# Mutations in a nanobody against a RanBP2-type domain-containing protein

The target is a RanBP2-type domain-containing protein from Gammaproteobacteria.

Target sequence: MKLIYSNENQFLVNNAKNILENHNIEVTLKNEFASGAAGVLAPIDTWVELWIINDIDEEKAETILAQALKQQGEHDWFCQQCQEQNDASFDSCWQCQTEKAS

Starting nanobody, numbered sequentially along the chain: EVQLLESGGGLVQAGDSLRLSCAASGRTFIIYSMGWFRQAPGKEREFVAAISTFSGSTYYADSVKGRFTISRDNAKNTVYLQMNSLKPEDTAIYYCAAENILIKKRPFAEESIDYWGQGTQVTVSS

Predicted complex (target, then binder):
């Protein structure tokens, strides 16, 4: 098994799961029960993770997810701490490392 | 997997320009945000510049803003760093770096980088 996708927003992780399953890629979730209390205290190891079961699916899964994310029209966000603009793919501010607020 | 190969480093005078290139090879290049770090003698490796894969947004360390420009050519799988108005303080080994956008991490932190190039030396004499 290999980690293929992780995000603080569990809805995004579940969406990625549905996308891969629709392409007949076997996947599993890890840490799905840890996210509810995380808030400011959500280190990477407490995020909901999406894992592919078969390592040979890695390249296909990456391509499918990259295309799906590109089509979803992601928006940049502004850090509330330092006001820097951040790419939609960042889960924390590139300048000050403050985590993205929901 | 991705392999990164830098080129374009060298010895120049203060005020000169250099252009670094980073050729990426391997599959699934589009899932990586690309960037440059540098390490001066006796110092920790530090972030220089990055460019995101989808929006093409660019990000610069304060020490290089206005002097350095990062760009990306997806057709050639290549990232460039145009370095203008070079200073002796810019002397360092410059590393190309790739960060997977699917696995959320601290952006442009050294520990978040999935692939590093071998580095190319830039030396700026006064």
């Amino acid at each position: 098994m290999k980690l293929i996708y992780s995000n603080e927003n569990q809805f995004l992780v579940n969406n990625a799961k549905n996308i891969l399953e629709n392409h007949n890629i076997e996947v599993t979730l890890k840490n799905e029960f840890a996210s509810g209390a995380a808030g400011v205290l959500a280190p990477i190891d407490t995020w909901v993770e999406l894992w592919i079961i078969n390592d040979i699916d890695e390249e296909k899964a990456e391509t499918i997810l990259a295309q799906a994310l590109k089509q979803q029209g992601e928006h940049d966000w502004f850090c509330q701490q330092c006001q820097e603009q951040n790419d939609a793919s960042f889960d924390s501010c590139w300048q000050c490392q403050t985590e993205k607020a929901s | 997997e991705v392999q990164l190969l830098e080129s374009g480093g060298g010895l120049v005078q203060a005020g000169d320009s250099l252009r670094l290139s980073c050729a990426a090879s391997g599959r699934t290049f589009i899932i990586y945000s690309m960037g440059w770090f540098r390490q001066a003698p006796g110092k920790e490796r530090e972030f220089v510049a990055a460019i995101s894969t989808f929006s093409g947004s660019t990000y610069y360390a304060d020490s290089v803003k206005g002097r350095f420009t990062i760009s990306r050519d997806n057709a050639k799988n290549t990232v460039y760093l145009q370095m203008n108005s070079l200073k002796p303080e810019d002397t360092a080994i410059y590393y190309c770096a790739a960060e997977n956008i699917l696995i959320k991490k601290r952006p442009f932190a050294e520990e978040s980088i999935d692939y590093w190039g071998q580095g190319t030396q830039v030396t700026v004499s006064s």

All structures and outcomes here are computed rather than measured, and real binding may differ.

## 1. I103S

With I103S in CDR3, predicted binding is weaker than for the starting design, the initial baseline. The binder's I103 rests against L3 in a target strand, whereas the serine variant cannot be placed on the target with confidence. A small polar side chain probably cannot replace this hydrophobic contact.

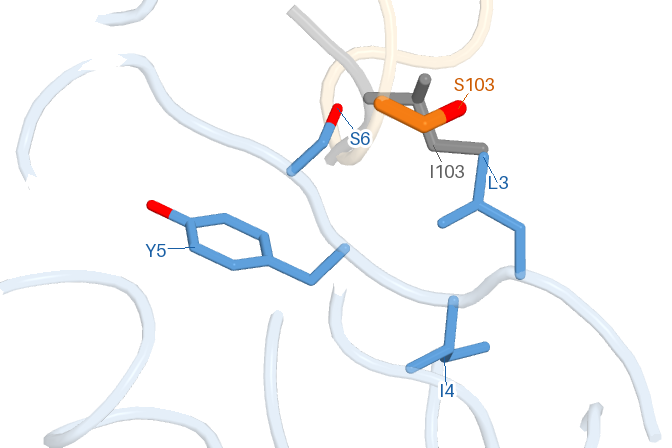
I103S near target L3, I4, Y5 and S6, with the old side chain in gray, the new one in orange and target residues in blue. These views use one predicted model apiece and draw its polar contacts as dashes; the description keeps to bonds found in a majority of the models.

## 2. L102M and K104D

The CDR3 pair L102M and K104D comes out behind in the prediction. In the baseline, both binder residues form backbone hydrogen bonds with target S6. L102 also contacts the target's helical E62 and L65, while K104 lies along target N7, W47 and D91. The variant has no reliable modelled position. An aspartate near D91 could be repelled, but its effect cannot be separated from the methionine's.

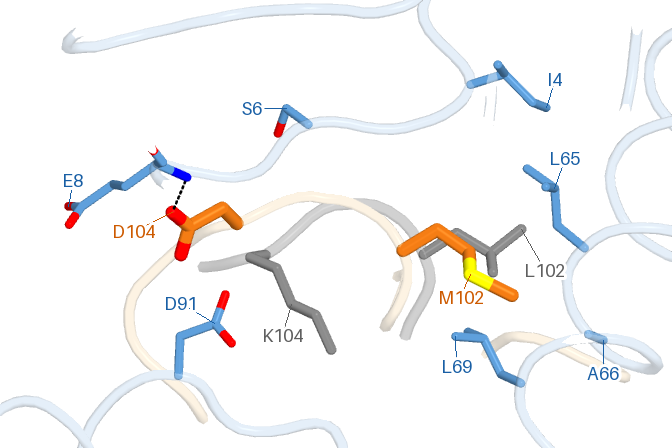
L102M and K104D with target I4, S6, E8, L65, A66, L69 and D91.

## 3. F108G

F108G, in CDR3, improves the modelled interface and becomes the baseline. The phenylalanine lay against target F90 and W94; the glycine instead makes a backbone hydrogen bond to target E99, and the nanobody settles into a different position. Binder S33 gains a hydrogen bond to target S89 and contact with F90, and binder I30 reaches target T63. Binder S55 and Y59 lose hydrogen bonds to target D87. The bulky ring may have obstructed this arrangement despite making aromatic contacts of its own.

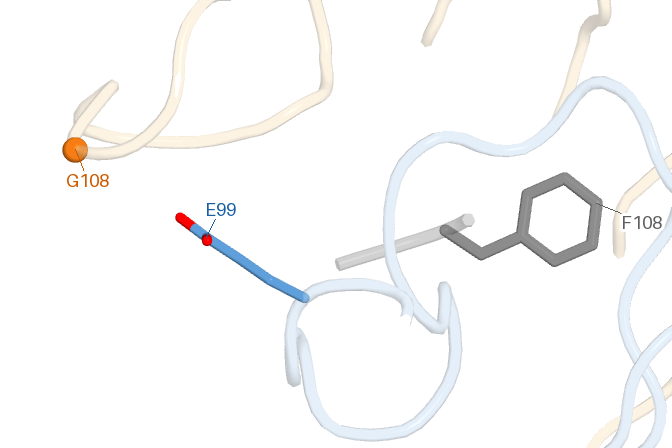
F108G and target E99, with the old binder laid onto the new pose.

## 4. K105R

K105R leaves computed binding essentially unchanged, so the baseline stays. The CDR3 lysine hydrogen-bonds to target D91 through its backbone, while the arginine only grazes target W47 and D91. The swap preserves the positive charge, and the lost bond has no evident cost.

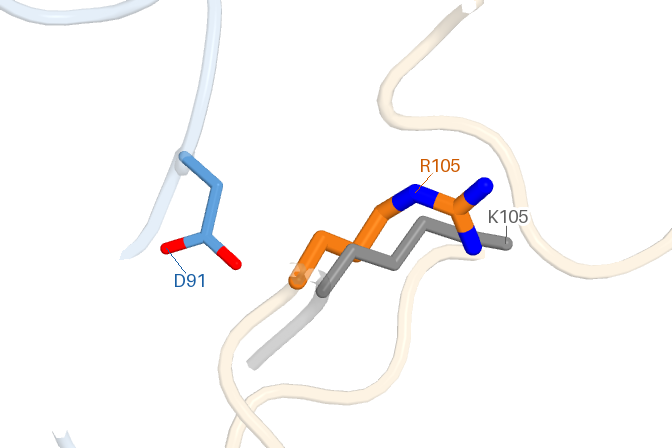
K105R beside target D91.

## 5. R106H

With R106H, also in CDR3, the modelled interface is about as good as the baseline's. The arginine lies against target W47 and forms a salt bridge with target E49. Histidine gives up the bridge but keeps W47 and adds target I44. Either the bridge contributes little or the added contact offsets it.

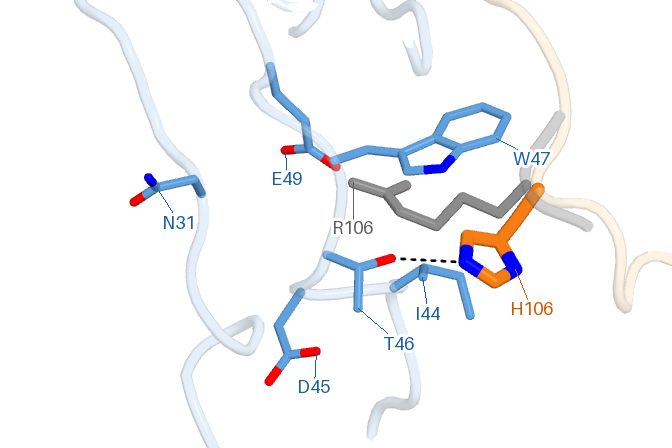
R106H with target I44, W47, E49 and their neighbours.

## 6. R106K

Predicted binding holds steady with R106K, and the binder retains arginine. Lysine reproduces both the contact with target W47 and the salt bridge to target E49, as suits another long, positively charged side chain.

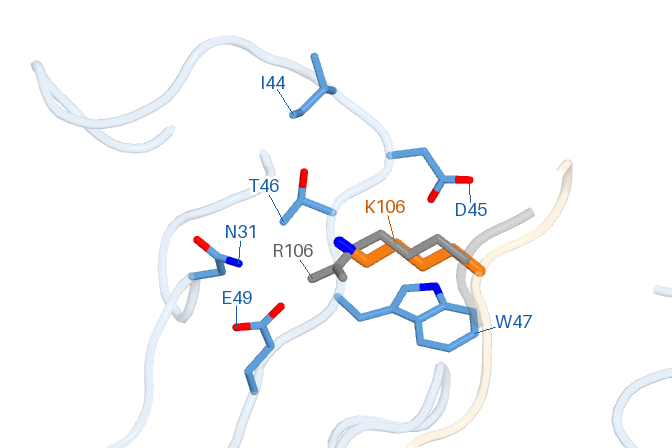
R106K with target I44, W47, E49 and their neighbours.

## 7. I31L and I113R

Combining I31L in CDR1 with I113R in CDR3 makes the modelled interface deteriorate sharply. The leucine keeps isoleucine's contact with target E62 and adds A66. Binder I113 rested on target W94, but the arginine only brushes target D91. The binder's framework also loses contacts, F37 with target W94 and F47 with target Q95, although binder S55 and Y59 regain hydrogen bonds to target D87. Loss of hydrophobic cover around W94 is a plausible cause, but the leucine may contribute too.

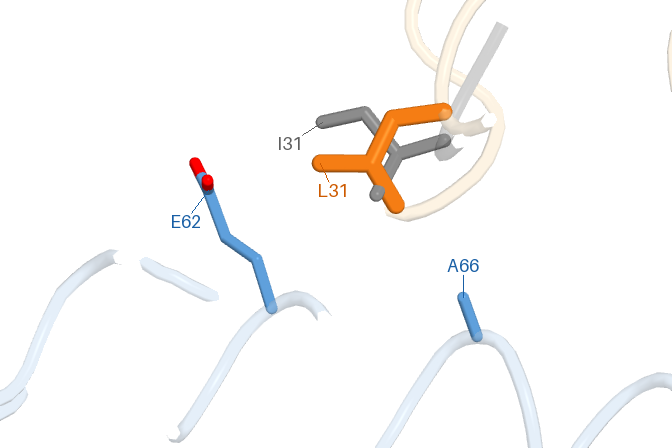
I31L beside target E62 and A66.

## 8. R106P

R106P comes out level with the baseline in the prediction and is not kept. Like histidine, proline touches target I44 and W47 without the E49 salt bridge, and binder S55 and Y59 recover hydrogen bonds to target D87. Every residue tried at binder position 106 contacts W47, which suggests that a positive charge is optional here.

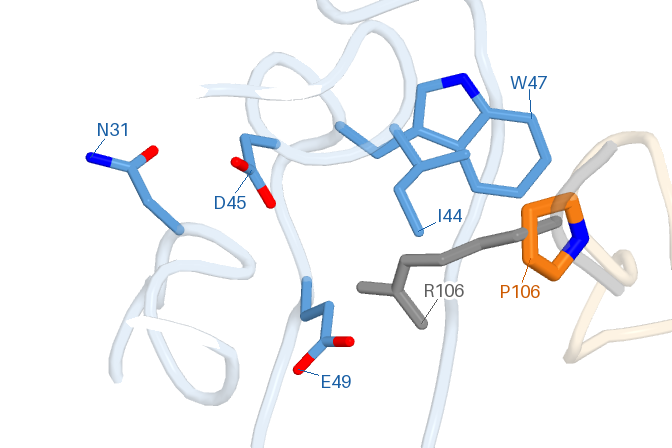
R106P with target I44, W47, E49 and their neighbours.

## 9. F54L

Computed binding goes up with F54L in CDR2, and the mutation joins the baseline. Leucine meets the same target residues as phenylalanine: L69 and K70 in the helix, and S89 in a loop. Next door, binder S55 regains its hydrogen bond to target D87. The smaller hydrophobic side chain may fit more easily between helix and loop, although the contacts differ too little to establish this.

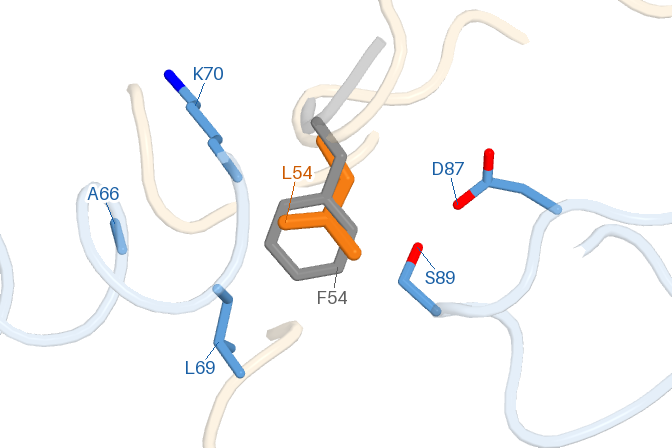
F54L among target A66, L69, K70, D87 and S89.

## 10. T53A and E99K

T53A in CDR2 and E99K in CDR3 together make predicted binding stronger, and both are carried forward. Binder position 53 only skims target K70 as either residue. The binder's E99 made hydrogen bonds to target W94 and the backbone of D91, but placed its negative charge near the D91 side chain. Lysine forms a salt bridge with D91 and still lies against W94. Meanwhile, binder L54 trades target K70 for A88, and binder S55 loses its bond to target D87. Turning repulsion into attraction is the likeliest explanation, though neither mutation is tested alone.

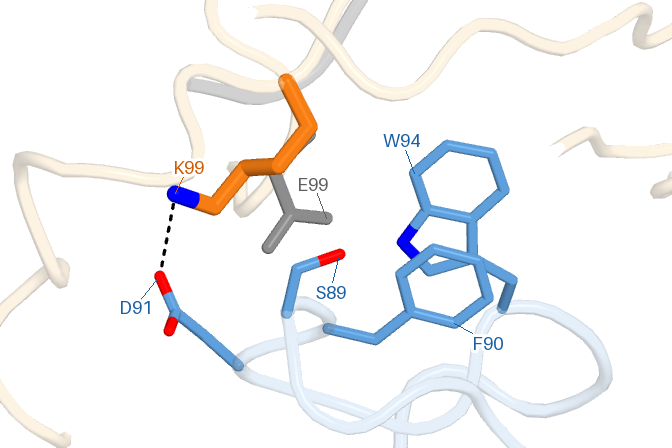
The binder's E99K with target S89, F90, D91 and W94.

## 11. S52L

S52L, in CDR2, falls far behind in the prediction. The serine hydrogen-bonds to target D87, whereas leucine touches D87 and F90 but has no hydroxyl to offer. Binder S33 also loses its hydrogen bond to target S89, and binder A50 parts from target F90. The site appears to need a small polar residue, with extra bulk disturbing its neighbours.

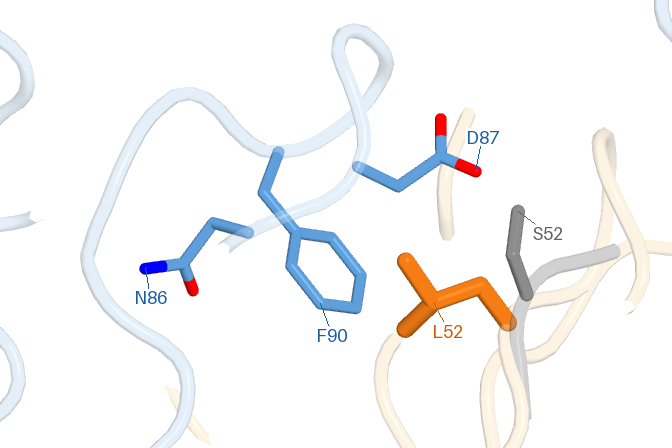
S52L beside target N86, D87 and F90.

## 12. L102F and P107G

Predicted binding is much weaker with the CDR3 mutations L102F and P107G. Phenylalanine keeps the backbone bond to target S6 and the contacts with Y5, L65 and L69, but exchanges E62 for A66. Glycine gives up proline's contact with target W47 and gains a backbone hydrogen bond to S92. Binder L54 also loses target L69 and A88. Crowding at the target helix, a more flexible CDR3, or both could be responsible.

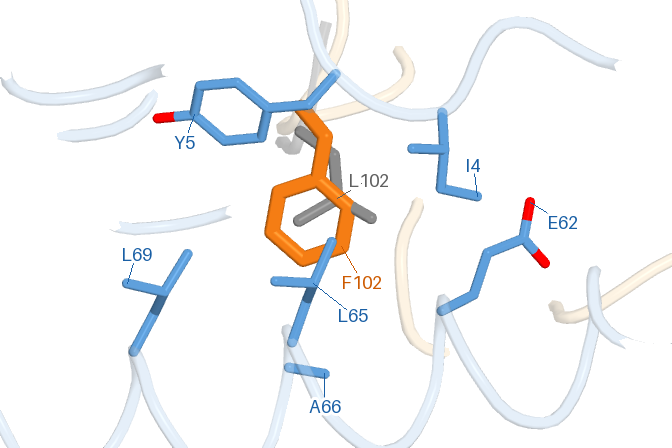
L102F among target I4, Y5, E62, L65, A66 and L69.

## 13. S55G and Y59M

The modelled interface deteriorates when CDR2 carries S55G and Y59M. The serine had only a marginal contact with target D87, and glycine has no persistent partner. The tyrosine hydrogen-bonded to target D76 and D87 and lay along Q85 and N86; methionine touches N86 and F90 without those bonds. The hydrogen bonds from binder S52 to target D87 and binder S33 to target S89 also disappear. Losing the tyrosine's polar contacts probably matters most, though the glycine could also loosen the loop.

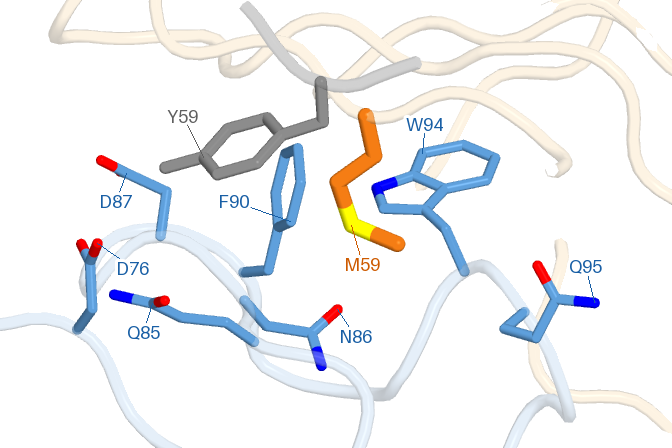
Y59M with target D76, Q85, N86, D87 and F90.

## 14. A50F and I103F

Computed binding drops steeply with A50F in CDR2 and I103F in CDR3. The alanine sat against target F90 and W94, while its replacement contacts D87 and F90. At binder position 103, phenylalanine keeps target L3 and I4 and adds Y5. Binder K104 gains a salt bridge to target D91, but binder S33, S52 and L54 lose contacts along the target's D87–S89 stretch. This pattern suggests crowding at position 50, without ruling out a cost at 103.

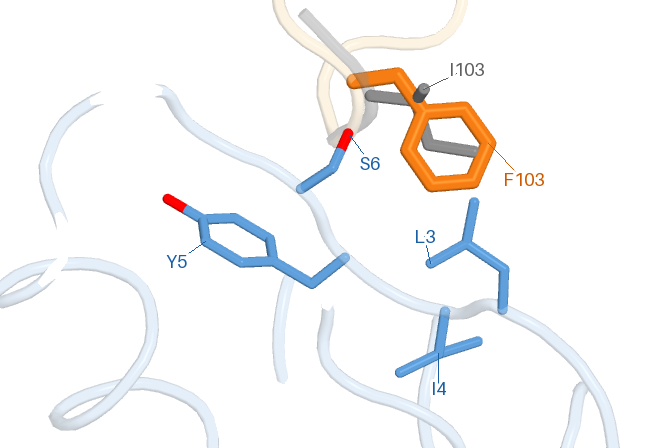
I103F beside target L3, I4, Y5 and S6.

## 15. I103G

I103G on its own weakens predicted binding. Isoleucine covers target L3 and I4, while glycine makes only faint contact with Y5 and S6. The neighbouring binder L102 loses its backbone bond to target S6 and its contacts with Y5 and L69, and a regained salt bridge from binder R106 to target E49 does not compensate. Together with I103S, this suggests that isoleucine helps hold CDR3 against the target strand.

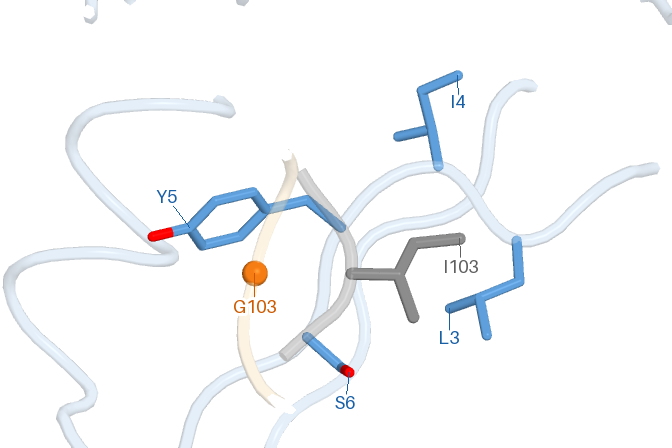
I103G beside target L3, I4, Y5 and S6.

## 16. I101K and G108F

Computed binding goes down with I101K and G108F, both in CDR3. The isoleucine nestled against target A66, L69 and S89; lysine leaves them for a salt bridge with target E74. The restored phenylalanine touches target L41 in place of glycine's backbone bond to target E99. The nanobody moves, and binder F37 and A50 lose target W94 and F90, respectively. The result fits the earlier preference for glycine at 108, but removing the hydrophobic I101 may also contribute.

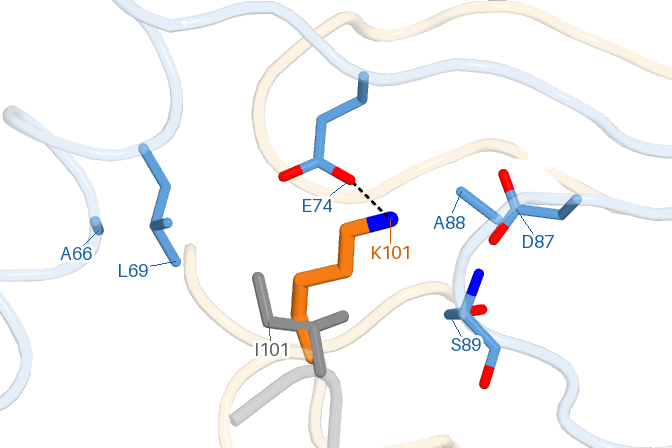
I101K with target A66, L69, E74 and S89.

## 17. S33Y

S33Y in CDR1 leaves the modelled interface far poorer. The serine hydrogen-bonds to target S89, whereas tyrosine leans on target F90 instead. Binder A50 loses F90, and binder L54 loses target A88 and S89. As at binder position 52, a large side chain seems to displace close contacts worth more than the one it adds.

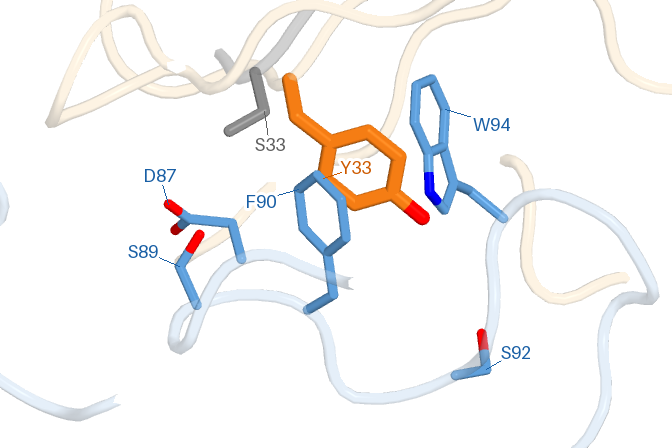
S33Y with target D87, S89, F90, S92 and W94.

## 18. I31L

Tested alone, I31L comes out behind the baseline in the prediction. Both side chains touch target E62, so the direct contact does not explain the result. Elsewhere, binder T28, I30 and K104 lose contact with target E62, T63 and E8, respectively, while binder Y60 gains a backbone hydrogen bond to target Q95. Leucine's different branching may alter how CDR1 sits on the helix, which could also account for part of the decline in design 7.

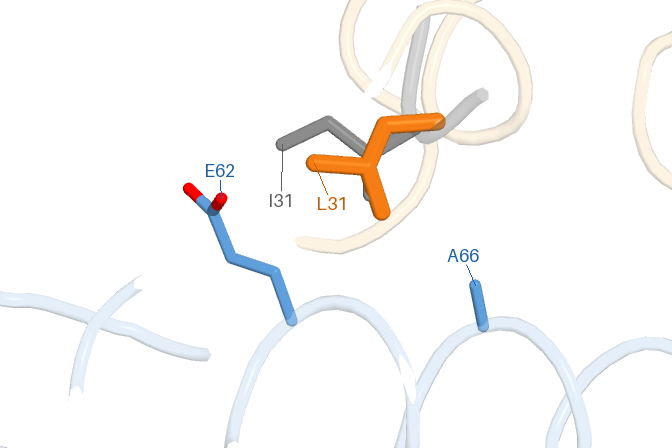
I31L beside target E62 and A66.

## The best design and what the target favors

Design 10 is the best overall, carrying T53A, F54L, E99K and F108G. Its interface is modelled with confidence, and its predicted binding is much stronger than that of the starting nanobody.

Final sequence: EVQLLESGGGLVQAGDSLRLSCAASGRTFIIYSMGWFRQAPGKEREFVAAISALSGSTYYADSVKGRFTISRDNAKNTVYLQMNSLKPEDTAIYYCAAKNILIKKRPGAEESIDYWGQGTQVTVSS

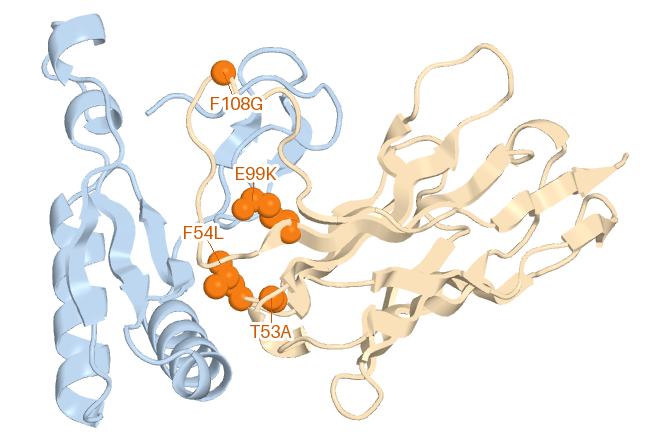
The final complex, with the target in pale blue, the binder in pale orange and side chains that differ from the start as orange spheres.

The predictions favor a CDR3 that lies along the target's first strand, with binder L102 and K104 forming backbone hydrogen bonds to target S6. Binder position 103 needs a hydrophobic side chain against target L3 and I4, and isoleucine does better than serine or glycine. Binder I101, L102 and L54 supply aliphatic contacts around target L69. In CDR1, isoleucine is preferred to leucine at position 31, beside target E62.

Along the target's D87–W94 loop, the predictions favor small polar residues at binder positions 33 and 52, hydrogen-bonding to target S89 and D87. Evidence from paired mutations also supports binder Y59 against target D76 and D87, a lysine at binder 99 facing target D91, and the nonpolar binder A50 and I113 against target W94. Glycine is preferred at binder 108, while 105 accepts arginine and 106 tolerates varied side chains that touch target W47.

The changes to avoid, on these predictions, are added bulk at binder positions 33, 52 and probably 50, a phenylalanine at 108, a small residue at 103 and, more tentatively, negative charge near target D91.